# Editing a minibinder against a bacterial protein-tyrosine-phosphatase

The target is a bacterial protein-tyrosine-phosphatase: MGRHVLFVCTGNLCRSPLAEGILRKLLADRGINSIKVSSAGTFALTGWPAAELALEVAFHHKVDISSHRSRPISRELLDAADLVIGMERDHIIESNVVVKDGCGKYCLLSDFGPAHSRGREIEDPYGAPFDYFVSAYREIERHVEALLDHLVEHWGLNMPTDR

The starting minibinder is: DIDDILEDFEEFKEEFDRLAEKAREKGNPEAKRLLERIYESWAEIRKALKREGASDEEVLEARDEFVELASEEFEKIEKILQ

Backbone model:
Amino acid sequence: MGRHVLFVCTGNLCRSPLAEGILRKLLADRGINSIKVSSAGTFALTGWPAAELALEVAFHHKVDISSHRSRPISRELLDAADLVIGMERDHIIESNVVVKDGCGKYCLLSDFGPAHSRGREIEDPYGAPFDYFVSAYREIERHVEALLDHLVEHWGLNMPTDR
Amino acid sequence: DIDDILEDFEEFKEEFDRLAEKAREKGNPEAKRLLERIYESWAEIRKALKREGASDEEVLEARDEFVELASEEFEKIEKILQ
Repeated sequence: MGRHVLFVCTGNLCRSPLAEGILRKLLADRGINSIKVSSAGTFALTGWPAAELALEVAFHHKVDISSHRSRPISRELLDAADLVIGMERDHIIESNVVVKDGCGKYCLLSDFGPAHSRGREIEDPYGAPFDYFVSAYREIERHVEALLDHLVEHWGLNMPTDR
Repeated sequence: DIDDILEDFEEFKEEFDRLAEKAREKGNPEAKRLLERIYESWAEIRKALKREGASDEEVLEARDEFVELASEEFEKIEKILQ
């Protein structure tokens, strides 16, 4: 049974740290402590903080990503994850090159939620005005909420029975 | 071909990450800024290509061209970190 969710974007500075932070907050709000959440980037530096405007939009929503440090995807991260979630299709293509997806664990964040949104990519807000970060945050949050519903249903995460 | 493009990118990532670690370790602001500029430049190019409707393969090919040019900065960054 899977216990690790990995979010992937390009730089690991904006979208994937926001998704990671949002999911961590939602899990904590429900008292779920059995899921590891992490993020990485297909074209990332190691050790950079999240982008300033990503930190700002997260802060406005009470999502703490201040300790985030960027990192590239790796075989180790992809192998350890039970679910690998990209923001755009090339994040999935790149992950699949590093570790072939034999189990169907690679998907888009937009695959969670209403059927009409499936397959849509979440645009990179890096370098754009703050309004783009607000829009990205809201879109990511909507899909992460749907992802959480999926995890609860398929990973048995309602009320922890194993303490 | 795409397999070669992806292998070349893995080699680029190894050096890019090594220089990033060294720049952080030494606390060198000039080297850190040059590394950030490499990422920023790619991010801008990638977004423009996708807005113009480039296929996933076309984006990967453009990245290969970009990283080849960006690799020329590695010697400069290494020298700054000496």

All structures and outcomes here are computed predictions, not measurements.

1. A20S+R24H has the advantage in predicted binding over its parent, the starting design. Both edits sit in the binder's first helix, facing a target loop. A20 rests against target W48, whereas S20 hydrogen-bonds to the backbone of target T46. H24 stays against target T46 and G47 but gives up the arginine's W48 contact and its bond to the T46 backbone. A short serine may hold that backbone more economically than a flexible arginine, though the edits are not tested separately. This mutant becomes the parent, the best design so far.

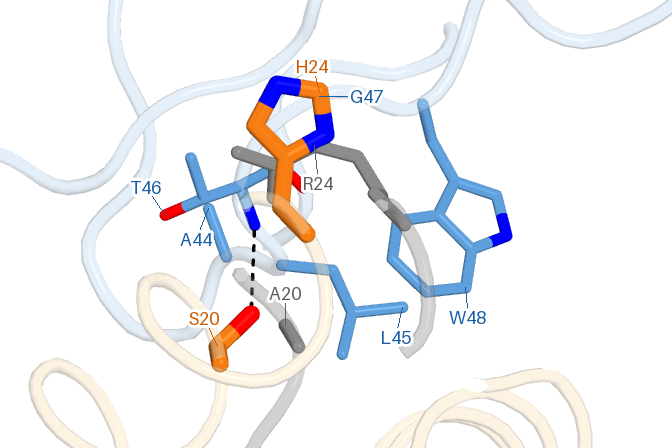
A20S and R24H beside target residues A44 to W48, with old side chains in gray, new ones in orange and target residues in blue. Throughout, dashed lines are the polar contacts of just the one model drawn; a bond that most other predictions lack is treated as absent in the text.

2. After K13M+E36F, the binder is predicted to hold the target more tightly than the parent does. In helix 1, K13 touches target I73 and V98 and bonds to the I73 backbone; M13 lies against target F43 instead. In helix 2, F36 keeps the glutamate's contacts with target L45 and W48 and adds L13 and Y126. Both edits replace a charge with a nonpolar side chain beside nonpolar target residues, which plausibly explains the gain. Both carry forward into the new parent.

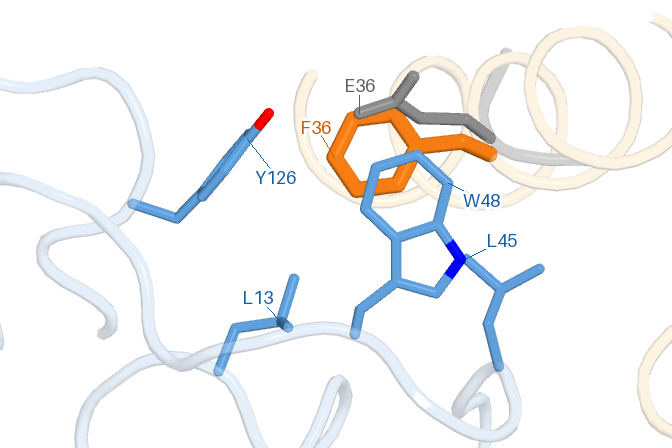
E36F among target L13, L45, W48 and Y126.

3. Introduced into the binder, F36L+E40I lowers the predicted affinity. The smaller L36 still meets target L45 and W48 but no longer reaches L13 or Y126. One turn along helix 2, I40 touches target Y126 but cannot make the glutamate's hydrogen bond to it. Either loss could matter, and the parent stays.

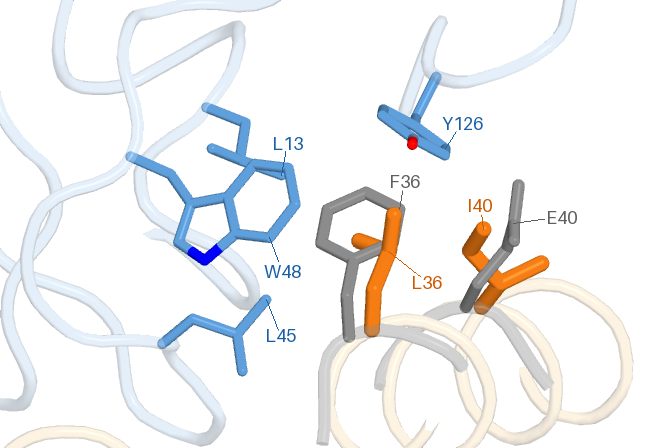
F36L and E40I with target L13, L45, W48 and Y126.

4. E21N+K32E moves predicted binding neither clearly up nor down. In helix 1, N21 hydrogen-bonds to target T46 just as E21 does, suggesting that this bond needs no charge. Binder position 32, in helix 2, only grazes target W48 as either lysine or glutamate, which may be why reversing its charge is tolerated. Neither edit is kept.

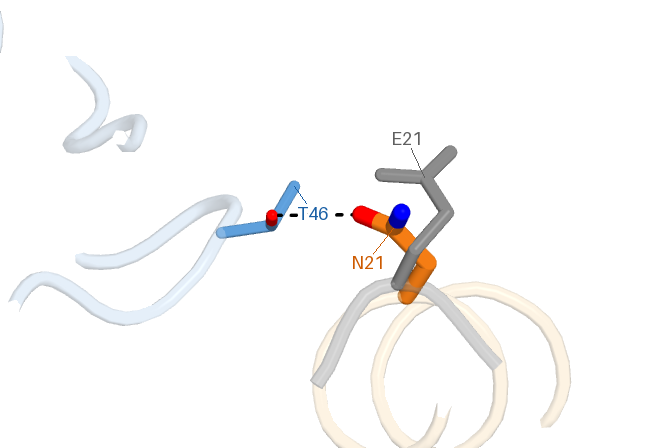
E21N next to target T46.

5. E10A+Y39F is expected to bind about on par with the parent. The binder's E10, in helix 1, leans on target V97 but sits near the like-charged target E94. Alanine removes that charge along with most of the contact. In helix 2, F39 retains the tyrosine's contacts with target G11, L13 and Y126 and adds F43 and L45. The added contacts bring no net benefit, so the parent is retained.

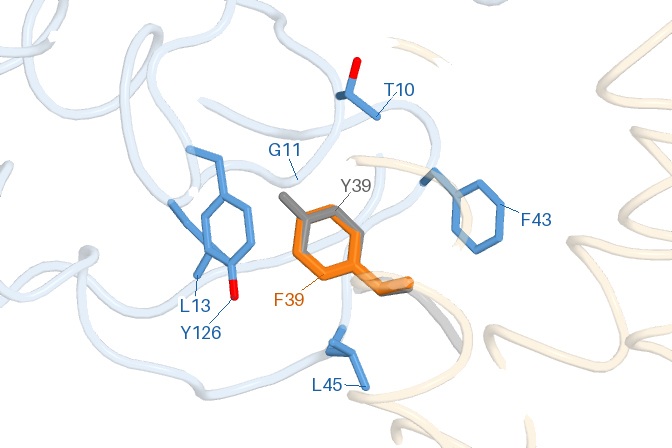
Y39F with target T10, G11, L13, F43, L45 and Y126.

6. With Y39F+K50H, the complex is predicted to form far less readily. Here F39 touches the same target residues as the tyrosine. Further along helix 2, K50 forms salt bridges with target E88 and E121, while the shorter, mostly neutral histidine manages only a hydrogen bond to E88. Binder F36 also loses target L13. Since Y39F is tolerated in mutant 5, the lost salt bridges are the likelier cause. Both edits are dropped.

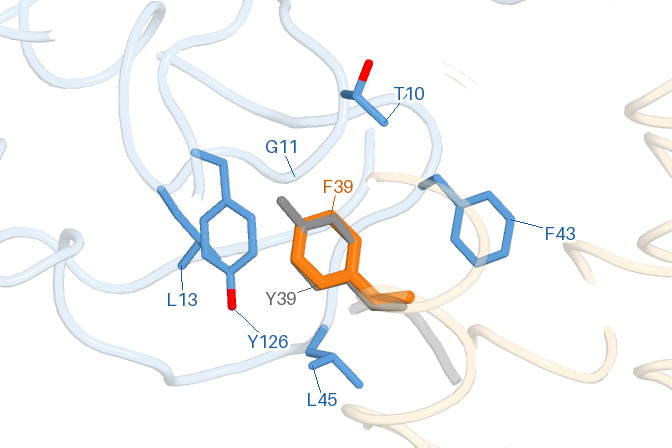
Y39F in this mutant, surrounded by target T10, G11, L13, F43, L45 and Y126.

7. Set F16Y+E40R against the parent, and predicted binding favors the parent. In helix 1, Y16 lies against target F43 and L45 as the phenylalanine does, but brings a hydroxyl to those nonpolar neighbors. R40 stays beside target Y126 without the glutamate's hydrogen bond. That bond also disappears in mutant 3, hinting that it is useful, although each case includes a second edit. The parent stands.

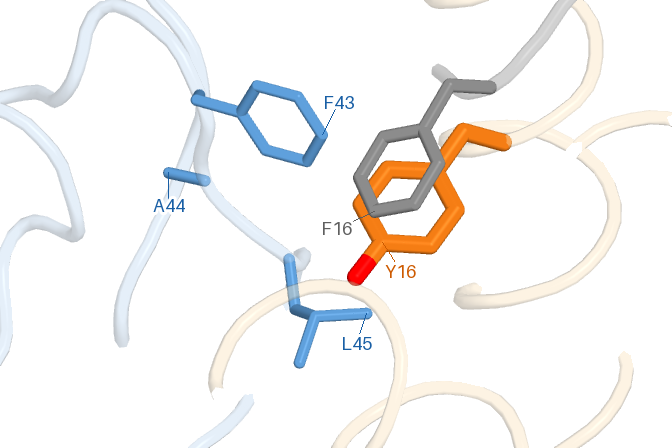
F16Y beside target F43, A44 and L45.

8. After S20K+L35N, the modelled binder holds on far more loosely than the parent. K20 still touches target L45 but loses the serine's hydrogen bond to the T46 backbone, and binder H24 slips off target T46 too. Position 35, in the binder's second helix, hardly reaches target L45 before or after. Lysine may be too long for this spot, or asparagine, a poor helix former, may unsettle the binder itself. The mutant is set aside.

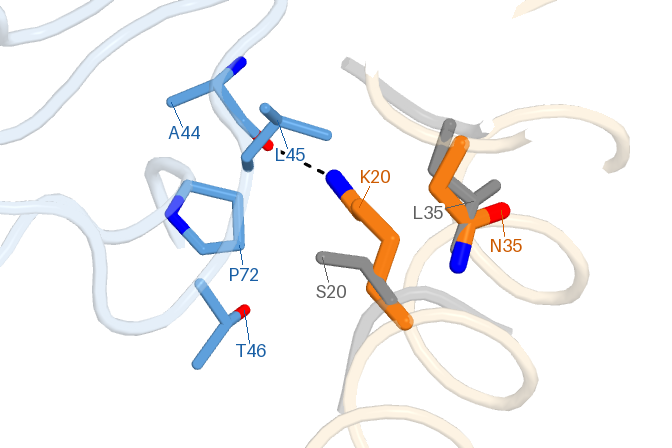
S20K and L35N near target A44, L45, T46 and P72.

9. Putting E10I+K32L into the binder compromises its computed affinity. I10 removes the like-charge pairing with target E94, but loses V97 and finds no lasting partner. L32 settles against target W48, which the lysine only brushes. Contacts shift along helix 1: binder D17 and H24 gain hydrogen bonds to target T46, while binder F9 leaves target E94 and binder S20 leaves target L45. These mixed changes offer no clear explanation. The parent is unchanged.

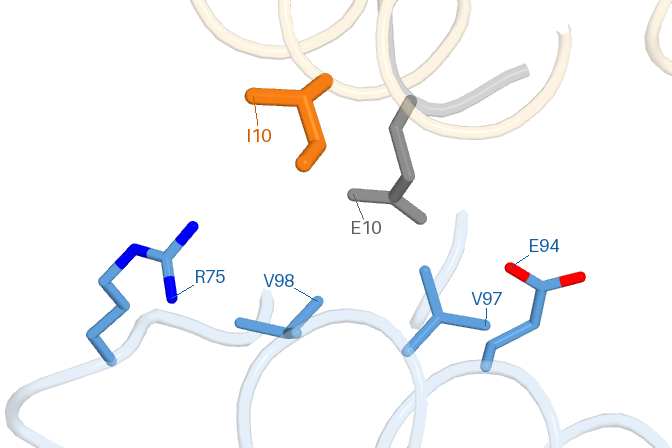
E10I with target R75, E94, V97 and V98.

10. Y39R+K50R sends predicted binding sharply downward. R39 abandons the tyrosine's contacts with target G11, L13 and Y126 for F43, and nearby binder F36 loses target L13 and Y126. R50 keeps a positive charge but scarcely reaches target E88, and the salt bridges to E88 and E121 vanish. Either edit could be responsible, and position 50 shows that conserving charge need not conserve an interaction. Neither goes forward.

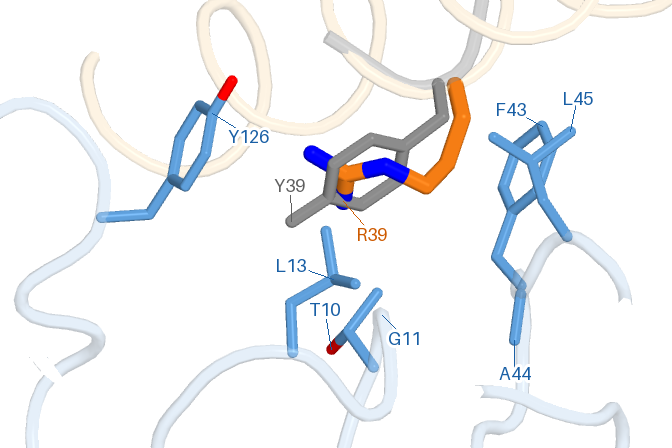
Y39R among target T10, G11, L13, F43, A44, L45 and Y126.

11. F9N+H24S is expected to bind far more loosely than the parent. In the parent's first helix, F9 sits against target F43 and E94, and H24 against target T46 and G47. The mutant cannot be placed reliably on the target, so its contacts are unknown. Swapping both rings for small polar groups may remove support at widely separated points on the helix. The parent remains.

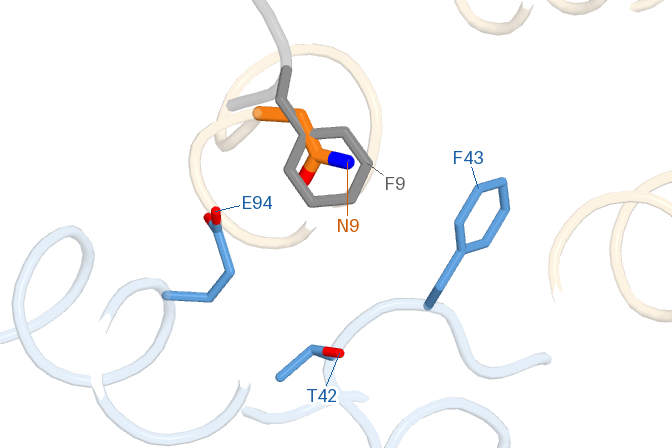
F9N near target T42, F43 and E94, with the mutant laid onto the parent's pose.

12. With F9K+D17G, the modelled complex forms less readily. K9 makes no stable contact with the target, even though the ring it replaces touches the acidic E94 as well as F43. Also in helix 1, G17 loses the aspartate's contact with target P72 and only skims T46. Together with mutant 11, this suggests that F9 is valuable, but glycine could also weaken the helix. The edits are discarded.

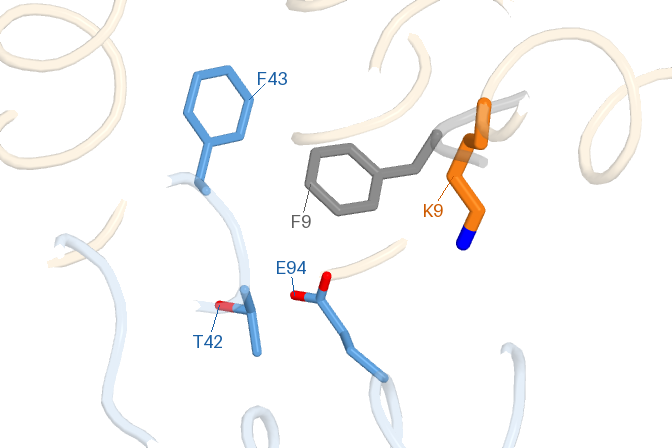
F9K alongside target T42, F43 and E94.

13. F36Y+D56Y versus the parent is a tie in predicted binding. Y36 keeps its ring against target L13, L45 and W48 and hydrogen-bonds to Y126. In helix 3, D56 forms a salt bridge with target R89 but lies near the like-charged E121. Y56 trades both for contacts with target D90, I93 and E94, including a hydrogen bond to E94. The edits may each be neutral or may cancel out, and neither is adopted.

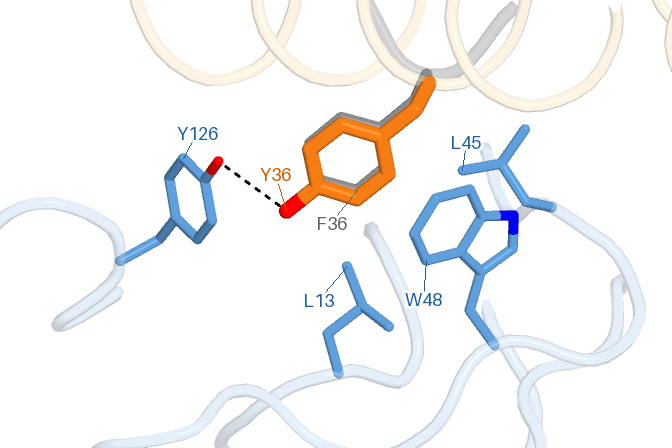
F36Y with target L13, L45, W48 and Y126.

14. After Y39V+K47R, the binder is predicted to hold on about as tightly as the parent. V39 exchanges target G11, L13 and Y126 for the nonpolar F43 and L45, so a ring appears dispensable here. In helix 2, R47 preserves the lysine's hydrogen bond to the backbone of target Y126. New contacts from binder R51 to target Y132 and from binder V67 to target F43 may offset any loss. The parent carries on.

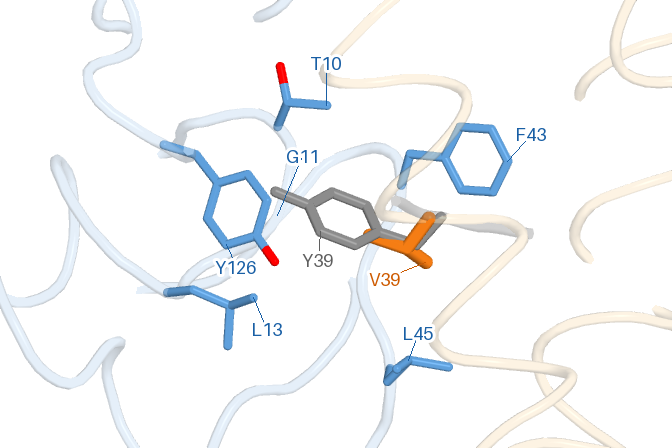
Y39V beside target T10, G11, L13, F43, L45 and Y126.

15. Introducing H24F+F36Q reduces the predicted affinity. F24 touches target G47 and W48 but loses the histidine's contact with T46. Q36 hydrogen-bonds to target W48 and Y126, replacing a ring that nestles among L13, L45, W48 and Y126. Those bonds may be a poor exchange for broad nonpolar contact, though the edit at position 24 could share the blame. Neither is retained.

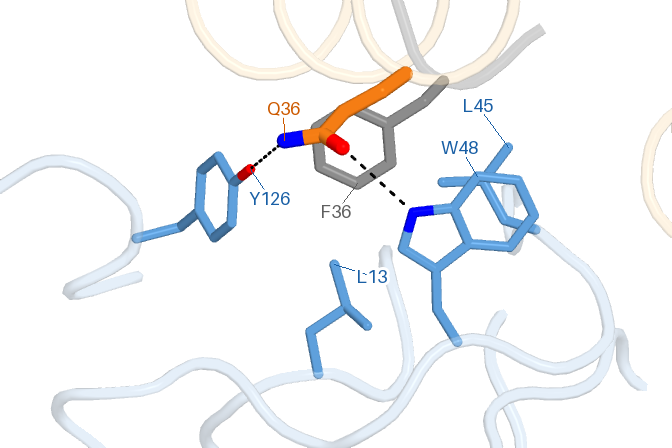
F36Q facing target L13, L45, W48 and Y126.

16. K47F+R63N brings a large drop in predicted binding. F47 cannot supply the lysine's hydrogen bond to the backbone of target Y126 and makes only glancing contact with D124. In helix 3, the short, neutral N63 loses the arginine's salt bridge to target E94. Each edit removes a positive charge beside an acidic part of the target, a plausible cost that cannot be divided between them. The parent stays.

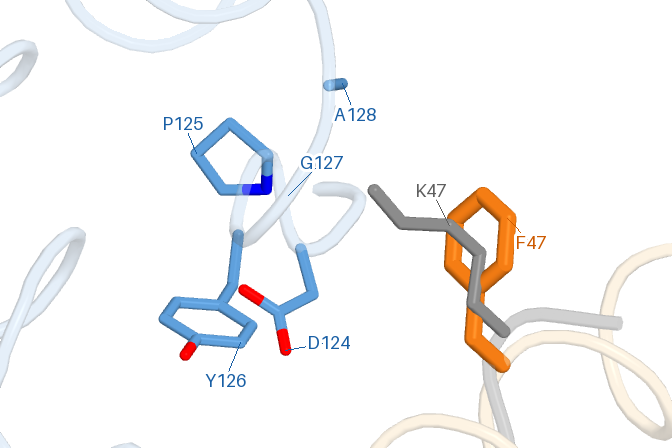
K47F beside target D124, P125, Y126, G127 and A128.

The best design overall is mutant 2, which carries K13M+A20S+R24H+E36F. It is predicted to bind far better than the starting design, and its interface is modelled with confidence.

Its sequence is: DIDDILEDFEEFMEEFDRLSEKAHEKGNPEAKRLLFRIYESWAEIRKALKREGASDEEVLEARDEFVELASEEFEKIEKILQ

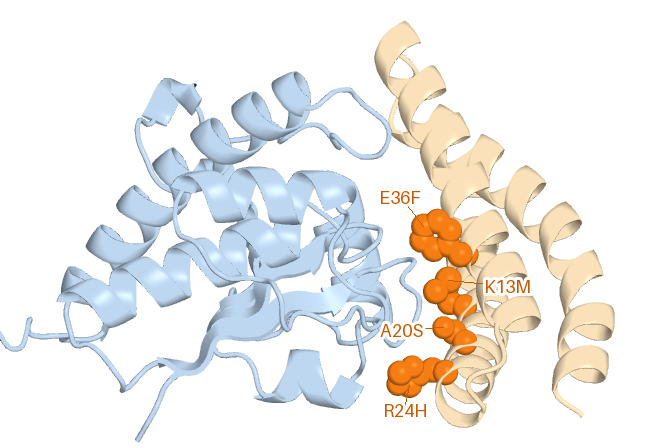
The final complex, with the target in pale blue, the binder in pale orange and side chains that differ from the start as orange spheres.

For this target, the predictions favor a nonpolar center with polar contacts around it. Binder F9, F12, M13, F16, I38, W42 and F66 gather around target F43. Binder position 36 seems best served by an aromatic ring, phenylalanine or tyrosine, that spans target L13, L45, W48 and Y126. Binder position 39 is more accommodating, with tyrosine, phenylalanine and valine all appearing in comparable designs.

Around that center, the predictions favor a small hydrogen-bonding side chain at binder position 20, paired with histidine at 24, against target T46. They also favor glutamate at binder position 40 and lysine or arginine at 47, both bonding to target Y126. The target's acidic E88, D90, E94 and E121 are met by binder R46, K50 and R63, with lysine apparently the best fit of those tried at position 50.

Because the edits come in pairs, the warnings about single positions are inferences. The predictions argue against polar replacements for binder F9, nonaromatic ones for F36, arginine at 39, lysine at 20 together with asparagine at 35, and edits that break the salt bridges of K50 or R63.